The target was a SWIM-type domain-containing protein from Anaerolinea.

Target sequence: MTMNVRGFIGSEAAKRRERMLDAVKKDCFQIQSRQFYRGEGKTITLWEVWSSHTHRRYPRLYVVSRVEAQGRIAFGCTCPDFESNGQWFPCKHILFVQQGG

Starting minibinder sequence: MSKKEEFKKAAKEFSKLAAERGVDVKKVRFMVMEDDEDEGEVLDWDGFVEFLADAFEDDDDESFSGFSPGSPDFQKFLQDFLDLLEAALASA

Backbone model:
Amino acid sequence: MTMNVRGFIGSEAAKRRERMLDAVKKDCFQIQSRQFYRGEGKTITLWEVWSSHTHRRYPRLYVVSRVEAQGRIAFGCTCPDFESNGQWFPCKHILFVQQGG
Amino acid sequence: MSKKEEFKKAAKEFSKLAAERGVDVKKVRFMVMEDDEDEGEVLDWDGFVEFLADAFEDDDDESFSGFSPGSPDFQKFLQDFLDLLEAALASA
């Protein structure tokens, strides 16, 4: 099966959404804290997300961030998937907090 | 000093404090999502600082109430972010 670059990106994004849904179903995510930092028309949000989805015996802490300002939004996550592939795809932790976590 | 320069100064101090606590801000990444949902731009820490600076300096009246570089909310964000980055590193 041949896929162009756009098809590859779409498939990889869908895989990350599937992983997020699986983690939610298995109750692998726990939001330990959520903090808001507000100015007029501007918001930064930090989530402290514990995950046992990949490492059940030693859960990992990931910091998810969202900056919303003047119609622009930036996301960040400290997980290895985002560190390596964030130029192409949001990680499952970003997808989790986006749905209201 | 302009708001842009103040943000850059605060970000420089953050990088110094992070390094003292073993946190490497060079590994911090952000994905910027545009309104039309095209491929996002990836920012390193310096690029994120520019993103914040540009988002706040485009206001004609310069009233960035509650989120200027010296505001309590921004300073608390920097402190909390550093604390969380350190905790995430320790969990690995």
């Amino acid at each position: 099966m041949t896929m162009n670059v756009r098809g590859f990106i779409g498939s990889e994004a869908a895989k990350r959404r599937e992983r997020m849904l699986d983690a939610v179903k298995k109750d692998c995510f726990q939001i330990q804290s959520r903090q808001f930092y507000r100015g007029e028309g501007k918001t930064i949000t930090l989530w402290e997300v514990w995950s046992s989805h990949t490492h059940r015996r030693y859960p990992r802490l990931y910091v998810v961030s969202r900056v919303e300002a003047q119609g622009r939004i930036a996301f960040g996550c400290t997980c290895p998937d985002f560190e390596s592939n964030g130029q192409w795809f949001p990680c499952k932790h970003i997808l989790f907090v986006q749905q209201g976590g | 000093m302009s708001k842009k320069e103040e943000f850059k100064k605060a970000a420089k101090e953050f990088s110094k404090l992070a390094a003292e606590r073993g946190v490497d801000v060079k590994k911090v990444r952000f994905m910027v999502m545009e309104d039309d949902e095209d491929e996002g731009e990836v920012l390193d820490w310096d690029g994120f600082v520019e993103f914040l600076a540009d988002a706040f300096e485009d206001d004609d009246d310069e009233s960035f109430s509650g989120f200027s570089p010296g505001s309590p909310d921004f300073q608390k964000f920097l402190q909390d972010f550093l604390d969380l980055l350190e905790a995430a590193l320790a969990s690995a």

All structures and effects on binding described here came from computed models of the complex, not from measurements.

## Mutant 1: Asp35 to Tyr

With the starting design as the reference, changing binder Asp35 to Tyr gave a far poorer predicted binder. Asp35 sat in a loop and had no consistent contact with the target, yet with tyrosine there the binder could not be placed reliably. The contacts did not explain this. Aspartate often suits tight turns, so the mutation may have disturbed the shape of the loop.

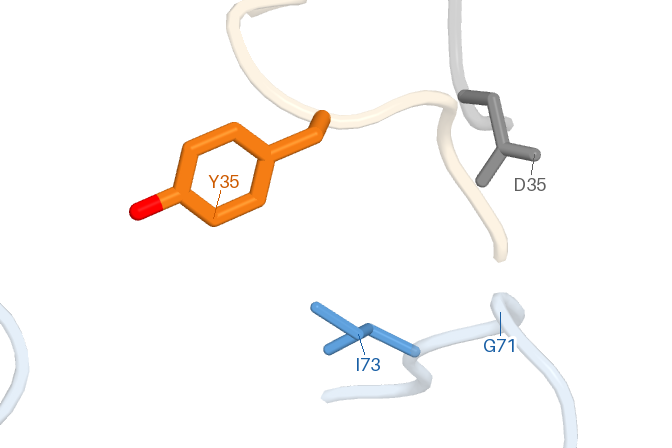
Asp35 to Tyr, overlaid on the reference pose near target Gly71 and Ile73, with the old side chain gray, the new one orange and target residues blue. The close-ups each come from a single predicted structure, whose polar contacts are dashed; the description keeps to bonds found in a majority of the models.

## Mutant 2: Phe64 to Glu

Mutating binder Phe64 to Glu was expected to make little difference, and the reference stayed. Neither side chain engaged the target steadily from this loop. Elsewhere, binder Lys27 settled against target Glu83, while binder Asp61 came close to the like-charged target Glu40. Those shifts may have offset each other, or may simply have been too minor to matter.

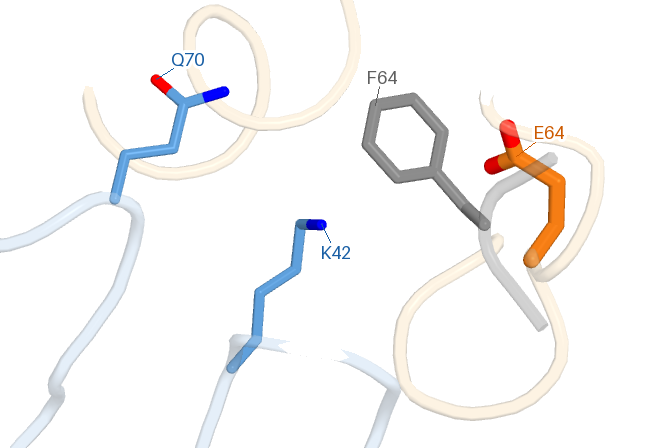
Phe64 to Glu, shown with target Lys42 and Gln70.

## Mutant 3: Phe51 to Gln

By the model, Phe51 to Gln made the design much less likely to bind. Phe51, in the binder's second helix, had rested against target Val67, Arg72 and Ala74, and the glutamine version had no dependable bound arrangement. Valine, alanine and the hydrocarbon stem of arginine offer a largely nonpolar surface, which probably suited an aromatic ring far better than a polar amide.

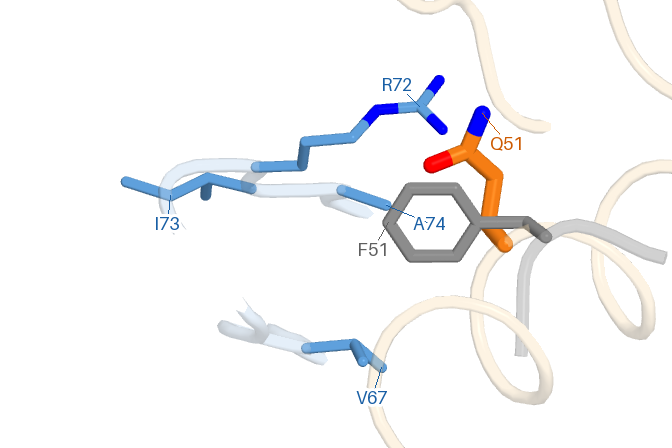
Phe51 to Gln, overlaid on the reference pose beside target Val67, Arg72, Ile73 and Ala74.

## Mutant 4: Ala55 to Phe

Ala55 to Phe, also in the second helix, was expected to hurt badly. The backbone of Ala55 had formed a hydrogen bond to target Gln70. The phenylalanine lacked that bond and leaned on target Lys42 and Ala69, while binder Val32 picked up target Ala74. Making room for the ring may have shifted the helix against the target loop, at a cost the added packing did not repay.

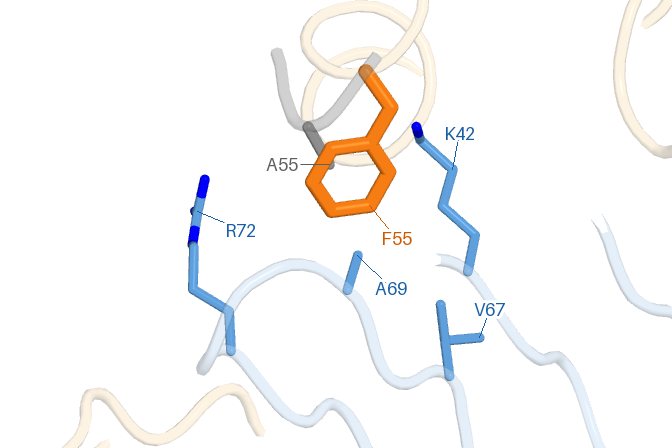
Ala55 to Phe among target Lys42, Val67, Ala69 and Arg72.

## Mutant 5: Glu34 to Arg

The charge reversal Glu34 to Arg, in the binder's first strand, left predicted binding about where it was and was not kept. Glu34 had only grazed target Arg72, and the arginine found no lasting partner. Binder Met31 also lost touch with target Gly86. Any attraction between Glu34 and target Arg72 therefore seemed to contribute little.

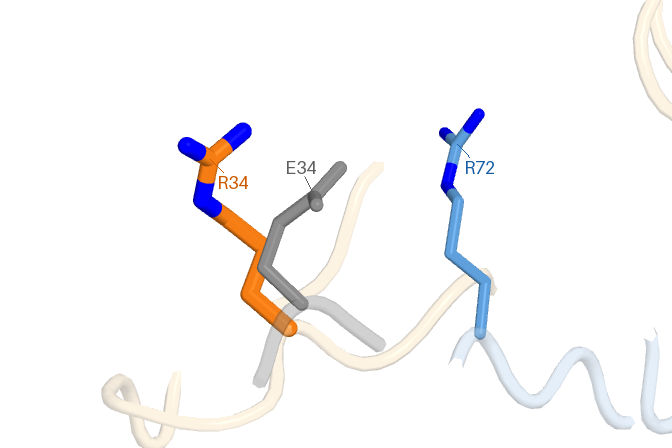
Glu34 to Arg next to target Arg72.

## Mutant 6: Phe30 to Val

A much poorer predicted binder resulted from Phe30 to Val in the first strand. The ring had lain against target Phe75, whereas valine met target Ala74. Binder Val32 gained contact with target Arg72 and Ala74, and binder Leu52 with target Val67, but binder Ala88 left target Leu61. Valine generally fits strands well, so the likelier problem was losing the aromatic pairing with Phe75.

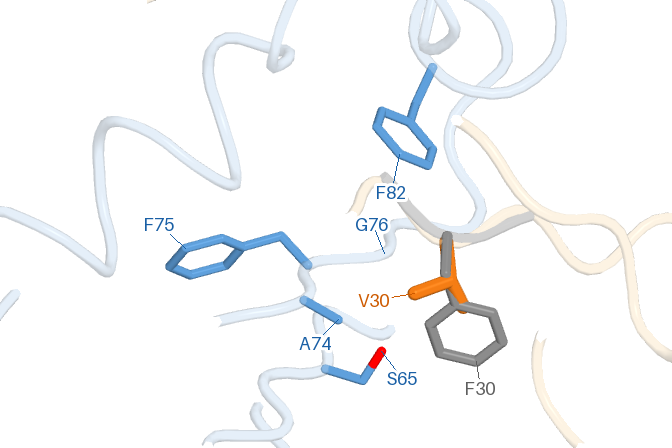
Phe30 to Val with target Ser65, Ala74, Phe75, Gly76 and Phe82.

## Mutant 7: Phe81 to Leu

Phe81 to Leu, in the binder's third helix, was expected to hurt severely. Phe81 had covered Leu46 and Val63 on the target's strands, and with leucine the model reached no trustworthy complex. Being hydrophobic was apparently not enough here. The patch may have needed the reach and broad face of the ring.

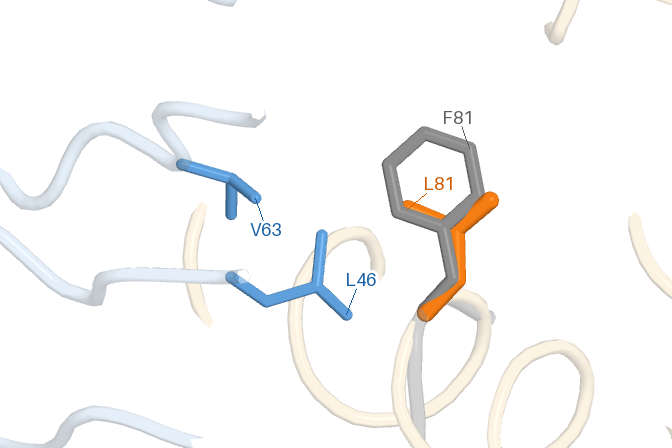
Phe81 to Leu, shown with target Leu46 and Val63.

## Mutant 8: Phe51 to Asn and Leu85 to Gln

Combining Phe51 to Asn with Leu85 to Gln made binding far less likely, by the model. Binder Phe51 had contacted target Val67, Arg72 and Ala74, while Leu85 in the third helix had just brushed target Val63 and Thr78. The double mutant could not be positioned with confidence. This agreed with mutant 3, where a polar residue also replaced Phe51, although the effects of the two mutations could not be separated.

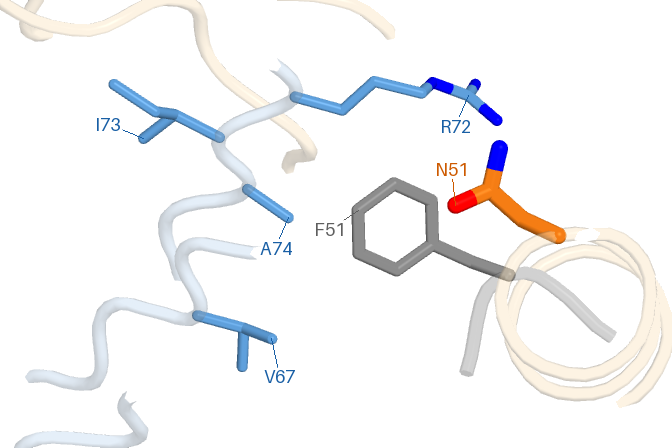
Phe51 to Asn, overlaid on the reference pose near target Val67, Arg72, Ile73 and Ala74.

## Mutant 9: Ala88 to Lys

Ala88 to Lys in the third helix was expected neither to help nor to hurt, so the reference was unchanged. Lysine kept alanine's contact with target Leu61 and extended to target Thr78. Binder Met31 and Phe56 gained target Trp88 and Ala69, respectively, but binder Ser91 lost both its hydrogen bond and its packing with target Leu61. The gains and losses plausibly balanced.

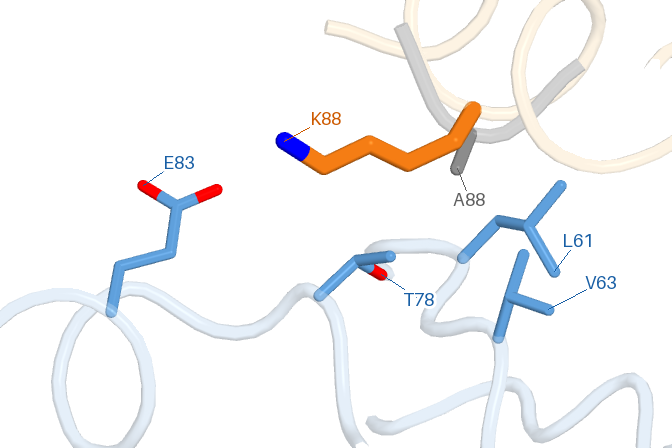
Ala88 to Lys with target Leu61, Val63, Thr78 and Glu83.

## Mutant 10: Phe77 to Trp and Leu85 to Gln

Together, Phe77 to Trp and Leu85 to Gln in the third helix produced a far poorer predicted binder. Tryptophan retained the contacts with target Tyr37, Ile44 and Leu46, and glutamine, like leucine, only skimmed target Val63 and Thr78.

The losses appeared elsewhere: binder Phe51, Phe81 and Ala88 came away from target Val67, Val63 and Leu61, respectively, although binder Met33 gained target Pro90. The larger ring may have lifted the helix, or the glutamine may have loosened the binder's core. Neither mutation was tested alone.

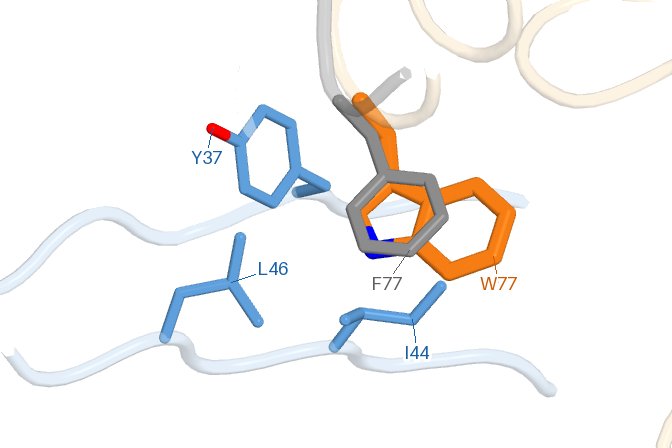
Phe77 to Trp against target Tyr37, Ile44 and Leu46.

## Mutant 11: Asp80 to Ala

The model rated Asp80 to Ala as less likely to bind. From the third helix, Asp80 had both touched target Tyr37 and hydrogen-bonded to it, and alanine preserved only the packing. Binder Phe67 also lost target Lys42, and binder Ala88 lost target Leu61. A carboxylate is a good acceptor for a tyrosine hydroxyl, so this bond probably helped seat the helix.

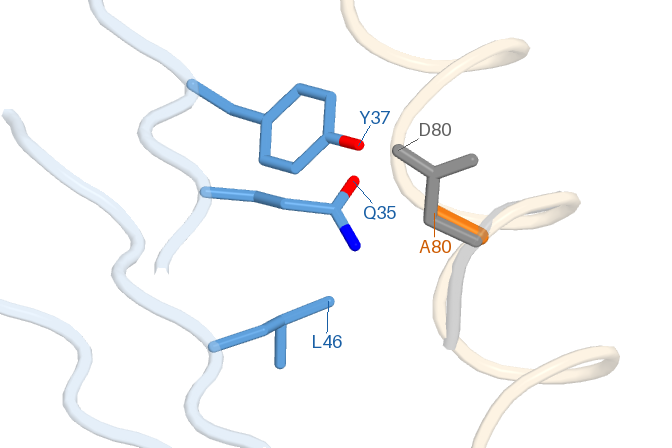
Asp80 to Ala near target Gln35, Tyr37 and Leu46.

## Mutant 12: Lys27 to Thr

Lys27 to Thr gave an about equally good predicted binder and was not carried forward. Both residues made only glancing contact with target Glu83 from this binder loop. The lysine's positive charge seemed dispensable despite the nearby acid.

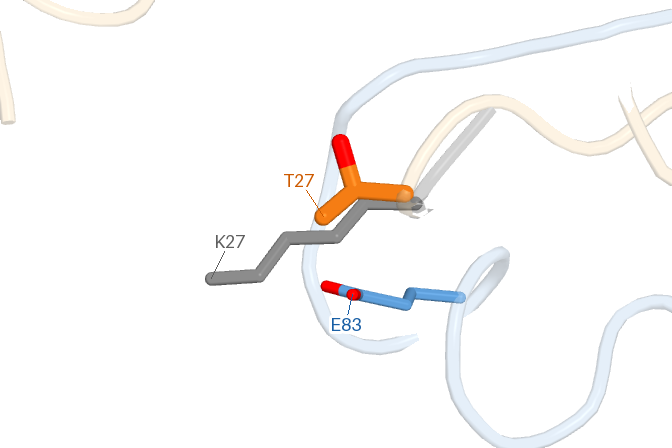
Lys27 to Thr beside target Glu83.

## Mutant 13: Lys27 to Tyr

At the same position, Lys27 to Tyr was expected to hurt. Tyrosine also hardly reached target Glu83, but other contacts moved. Binder Met31 traded target Gly86 for Trp88, binder Val32 met target Arg72, the backbone of binder Asp54 bonded to target Gln70, and binder Ala88 left target Leu61. Since threonine had removed the charge harmlessly, the bulk of the ring was the more plausible cause.

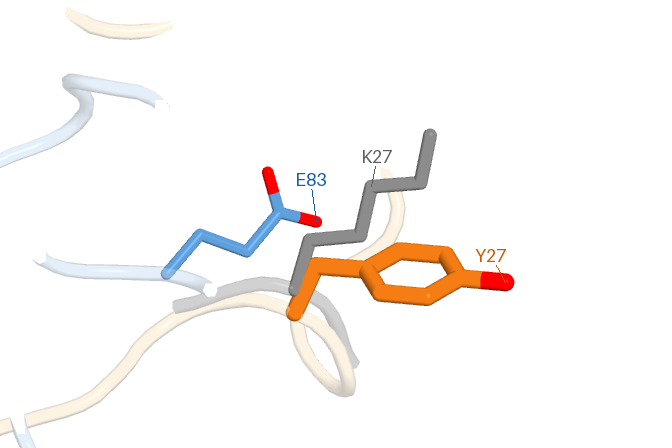
Lys27 to Tyr beside target Glu83.

## Mutant 14: Ser91 to Ala

Ser91 to Ala, at the end of the third helix, left the design much less likely to bind in the model. Serine had nestled against target Trp50 and Leu61 and hydrogen-bonded to the Leu61 backbone. Alanine, lacking the hydroxyl, held only Trp50. This suggested that the serine pinned down the helix tip. Mutant 9 had lost the same bond without penalty, perhaps because its Lys88 supplied another hold nearby.

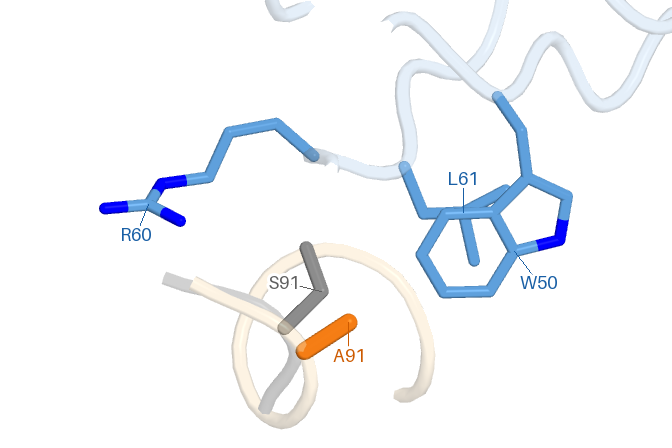
Ser91 to Ala with target Trp50, Arg60 and Leu61.

## Mutant 15: Met33 to Val

Met33 to Val in the first strand gave a better predicted binder, which became the reference. Valine kept the backbone hydrogen bond with target Ile73 and the contact with target Phe75, and added target Met3 and Val5. Binder Met31 reached target Phe8, binder Leu52 met target Ile44, and binder Glu41 formed a salt bridge with target Arg72, while binder Arg29 lost target Phe82.

Beta-branched residues favor an extended backbone, so valine may have steadied the strand that paired with the target while still offering a nonpolar surface.

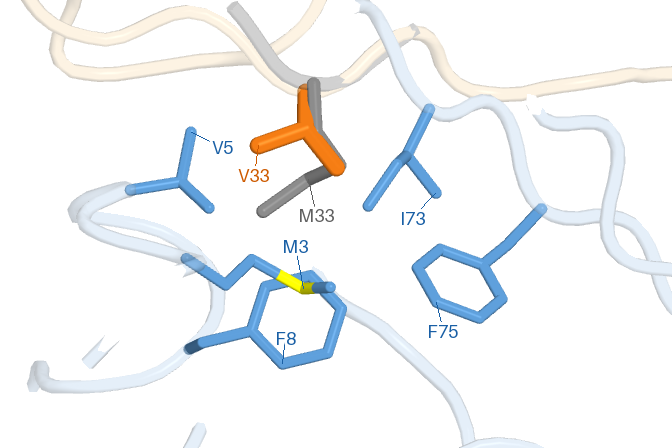
Met33 to Val among target Met3, Val5, Phe8, Ile73 and Phe75.

## Mutant 16: Asp73 to Leu

Added to the Val33 reference, binder Asp73 to Leu was expected to help, and it was kept. The aspartate, in the third helix, had scarcely reached target Tyr37 and Arg38, whereas leucine sat against Tyr37. A nonpolar side chain was probably a better partner for that ring.

Along the strand pairing, binder Phe30 gained target Gly76, binder Val32 gained target Ala74, and binder Asp35 made a backbone hydrogen bond with target Gly71. Binder Val33 lost its packing with target Met3, Val5 and Phe75, so those contacts seemed not to be essential.

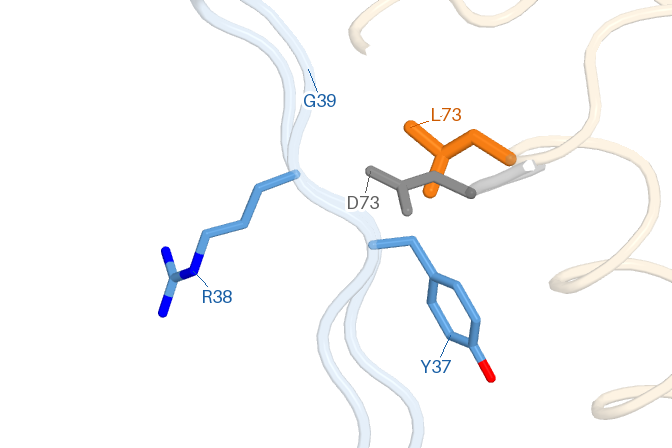
Asp73 to Leu near target Tyr37, Arg38 and Gly39.

## Mutant 17: Val28 to Ile and Leu84 to Ala

On the reference carrying Val33 and Leu73, Val28 to Ile plus Leu84 to Ala made binding more likely, by the model, and both were carried forward. Binder position 28, in a loop, had no stable target contact before or after. In the third helix, Ala84 retained target Glu48 and Val63 but gave up Leu46. Binder Phe77 also lost target Leu46, while binder Leu85 closed onto target Val63 and binder Val33 regained target Val5.

The smaller residue may have let the helix settle differently, or isoleucine may have improved the binder's internal packing. The gain could be assigned only to the pair.

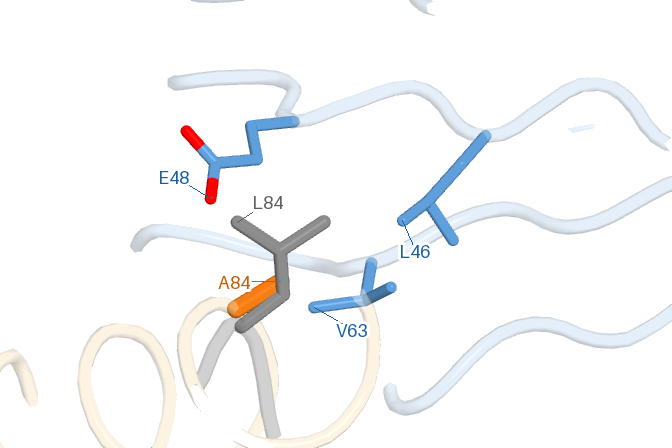
Leu84 to Ala with target Leu46, Glu48 and Val63.

## Mutant 18: Glu34 to Asp

Against the updated reference, Glu34 to Asp had essentially no predicted effect and was not adopted. Binder Glu34 by then lay against target Arg72, and the shorter aspartate only brushed target Gly71 and Arg72. As in mutant 5, the side chain at this strand position appeared to matter little.

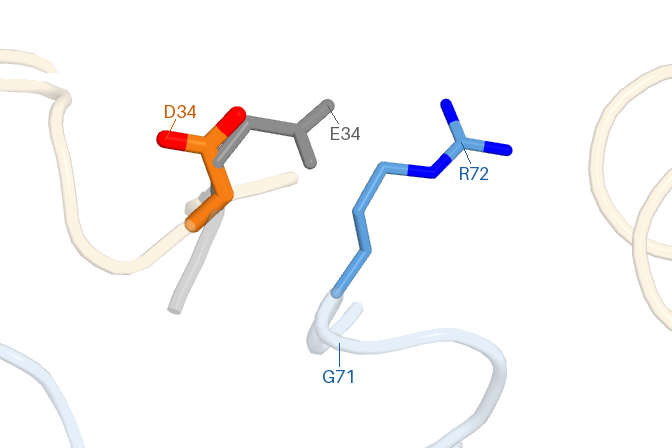
Glu34 to Asp next to target Gly71 and Arg72.

## Mutant 19: Arg29 to Ile

Arg29 to Ile, in the loop before the first strand, yielded a poorer predicted binder. In this reference the arginine touched target Phe82, and isoleucine extended that contact to target Glu83 and Gly86. However, binder Met31 lost target Phe8 and binder Val33 lost target Val5. The local gain may have pulled the neighboring strand out of its preferred position.

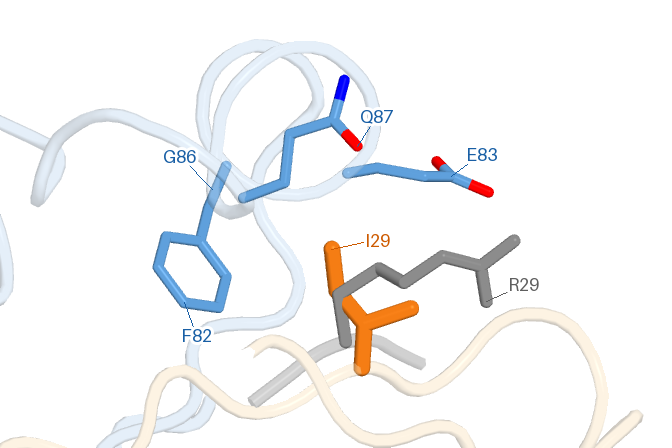
Arg29 to Ile with target Phe82, Glu83, Gly86 and Gln87.

## The best design and what the predictions favored

Mutant 17 was the best overall, a far better predicted binder than the start, with a confidently modelled interface. It carried Val28 to Ile, Met33 to Val, Asp73 to Leu and Leu84 to Ala.

Final sequence: MSKKEEFKKAAKEFSKLAAERGVDVKKIRFMVVEDDEDEGEVLDWDGFVEFLADAFEDDDDESFSGFSPGSPLFQKFLQDFLDALEAALASA

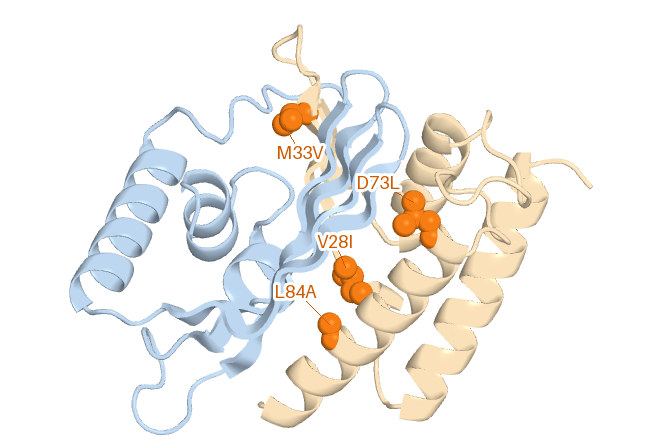
The whole final complex, with the target pale blue, the binder pale orange and side chains that differ from the start as orange spheres.

The predictions favored a binder strand paired with the target's, with backbone hydrogen bonds from binder Met31, Val33 and Asp35 to target Phe75, Ile73 and Gly71, respectively. Valine was preferred over methionine at binder position 33. Phenylalanine was favored at binder position 30 against target Phe75, at 51 against target Val67, Arg72 and Ala74, and at 81 against target Leu46 and Val63.

Around target Tyr37, the models preferred nonpolar packing from binder Leu73, alongside Phe67 and Phe77, plus a hydrogen bond from Asp80. At the far end of the third helix, they favored a serine at binder position 91 bonding to the target's Leu61 backbone. A small residue at binder position 84 was supported only in combination with Ile28.

Binder positions 34, 64 and 88 tolerated the substitutions tried. The predictions argued against shrinking binder Phe30 or Phe81, making Phe51 polar, putting aromatic rings at 27, 35 or 55, using isoleucine at 29, and removing the hydrogen-bonding groups at 80 and 91.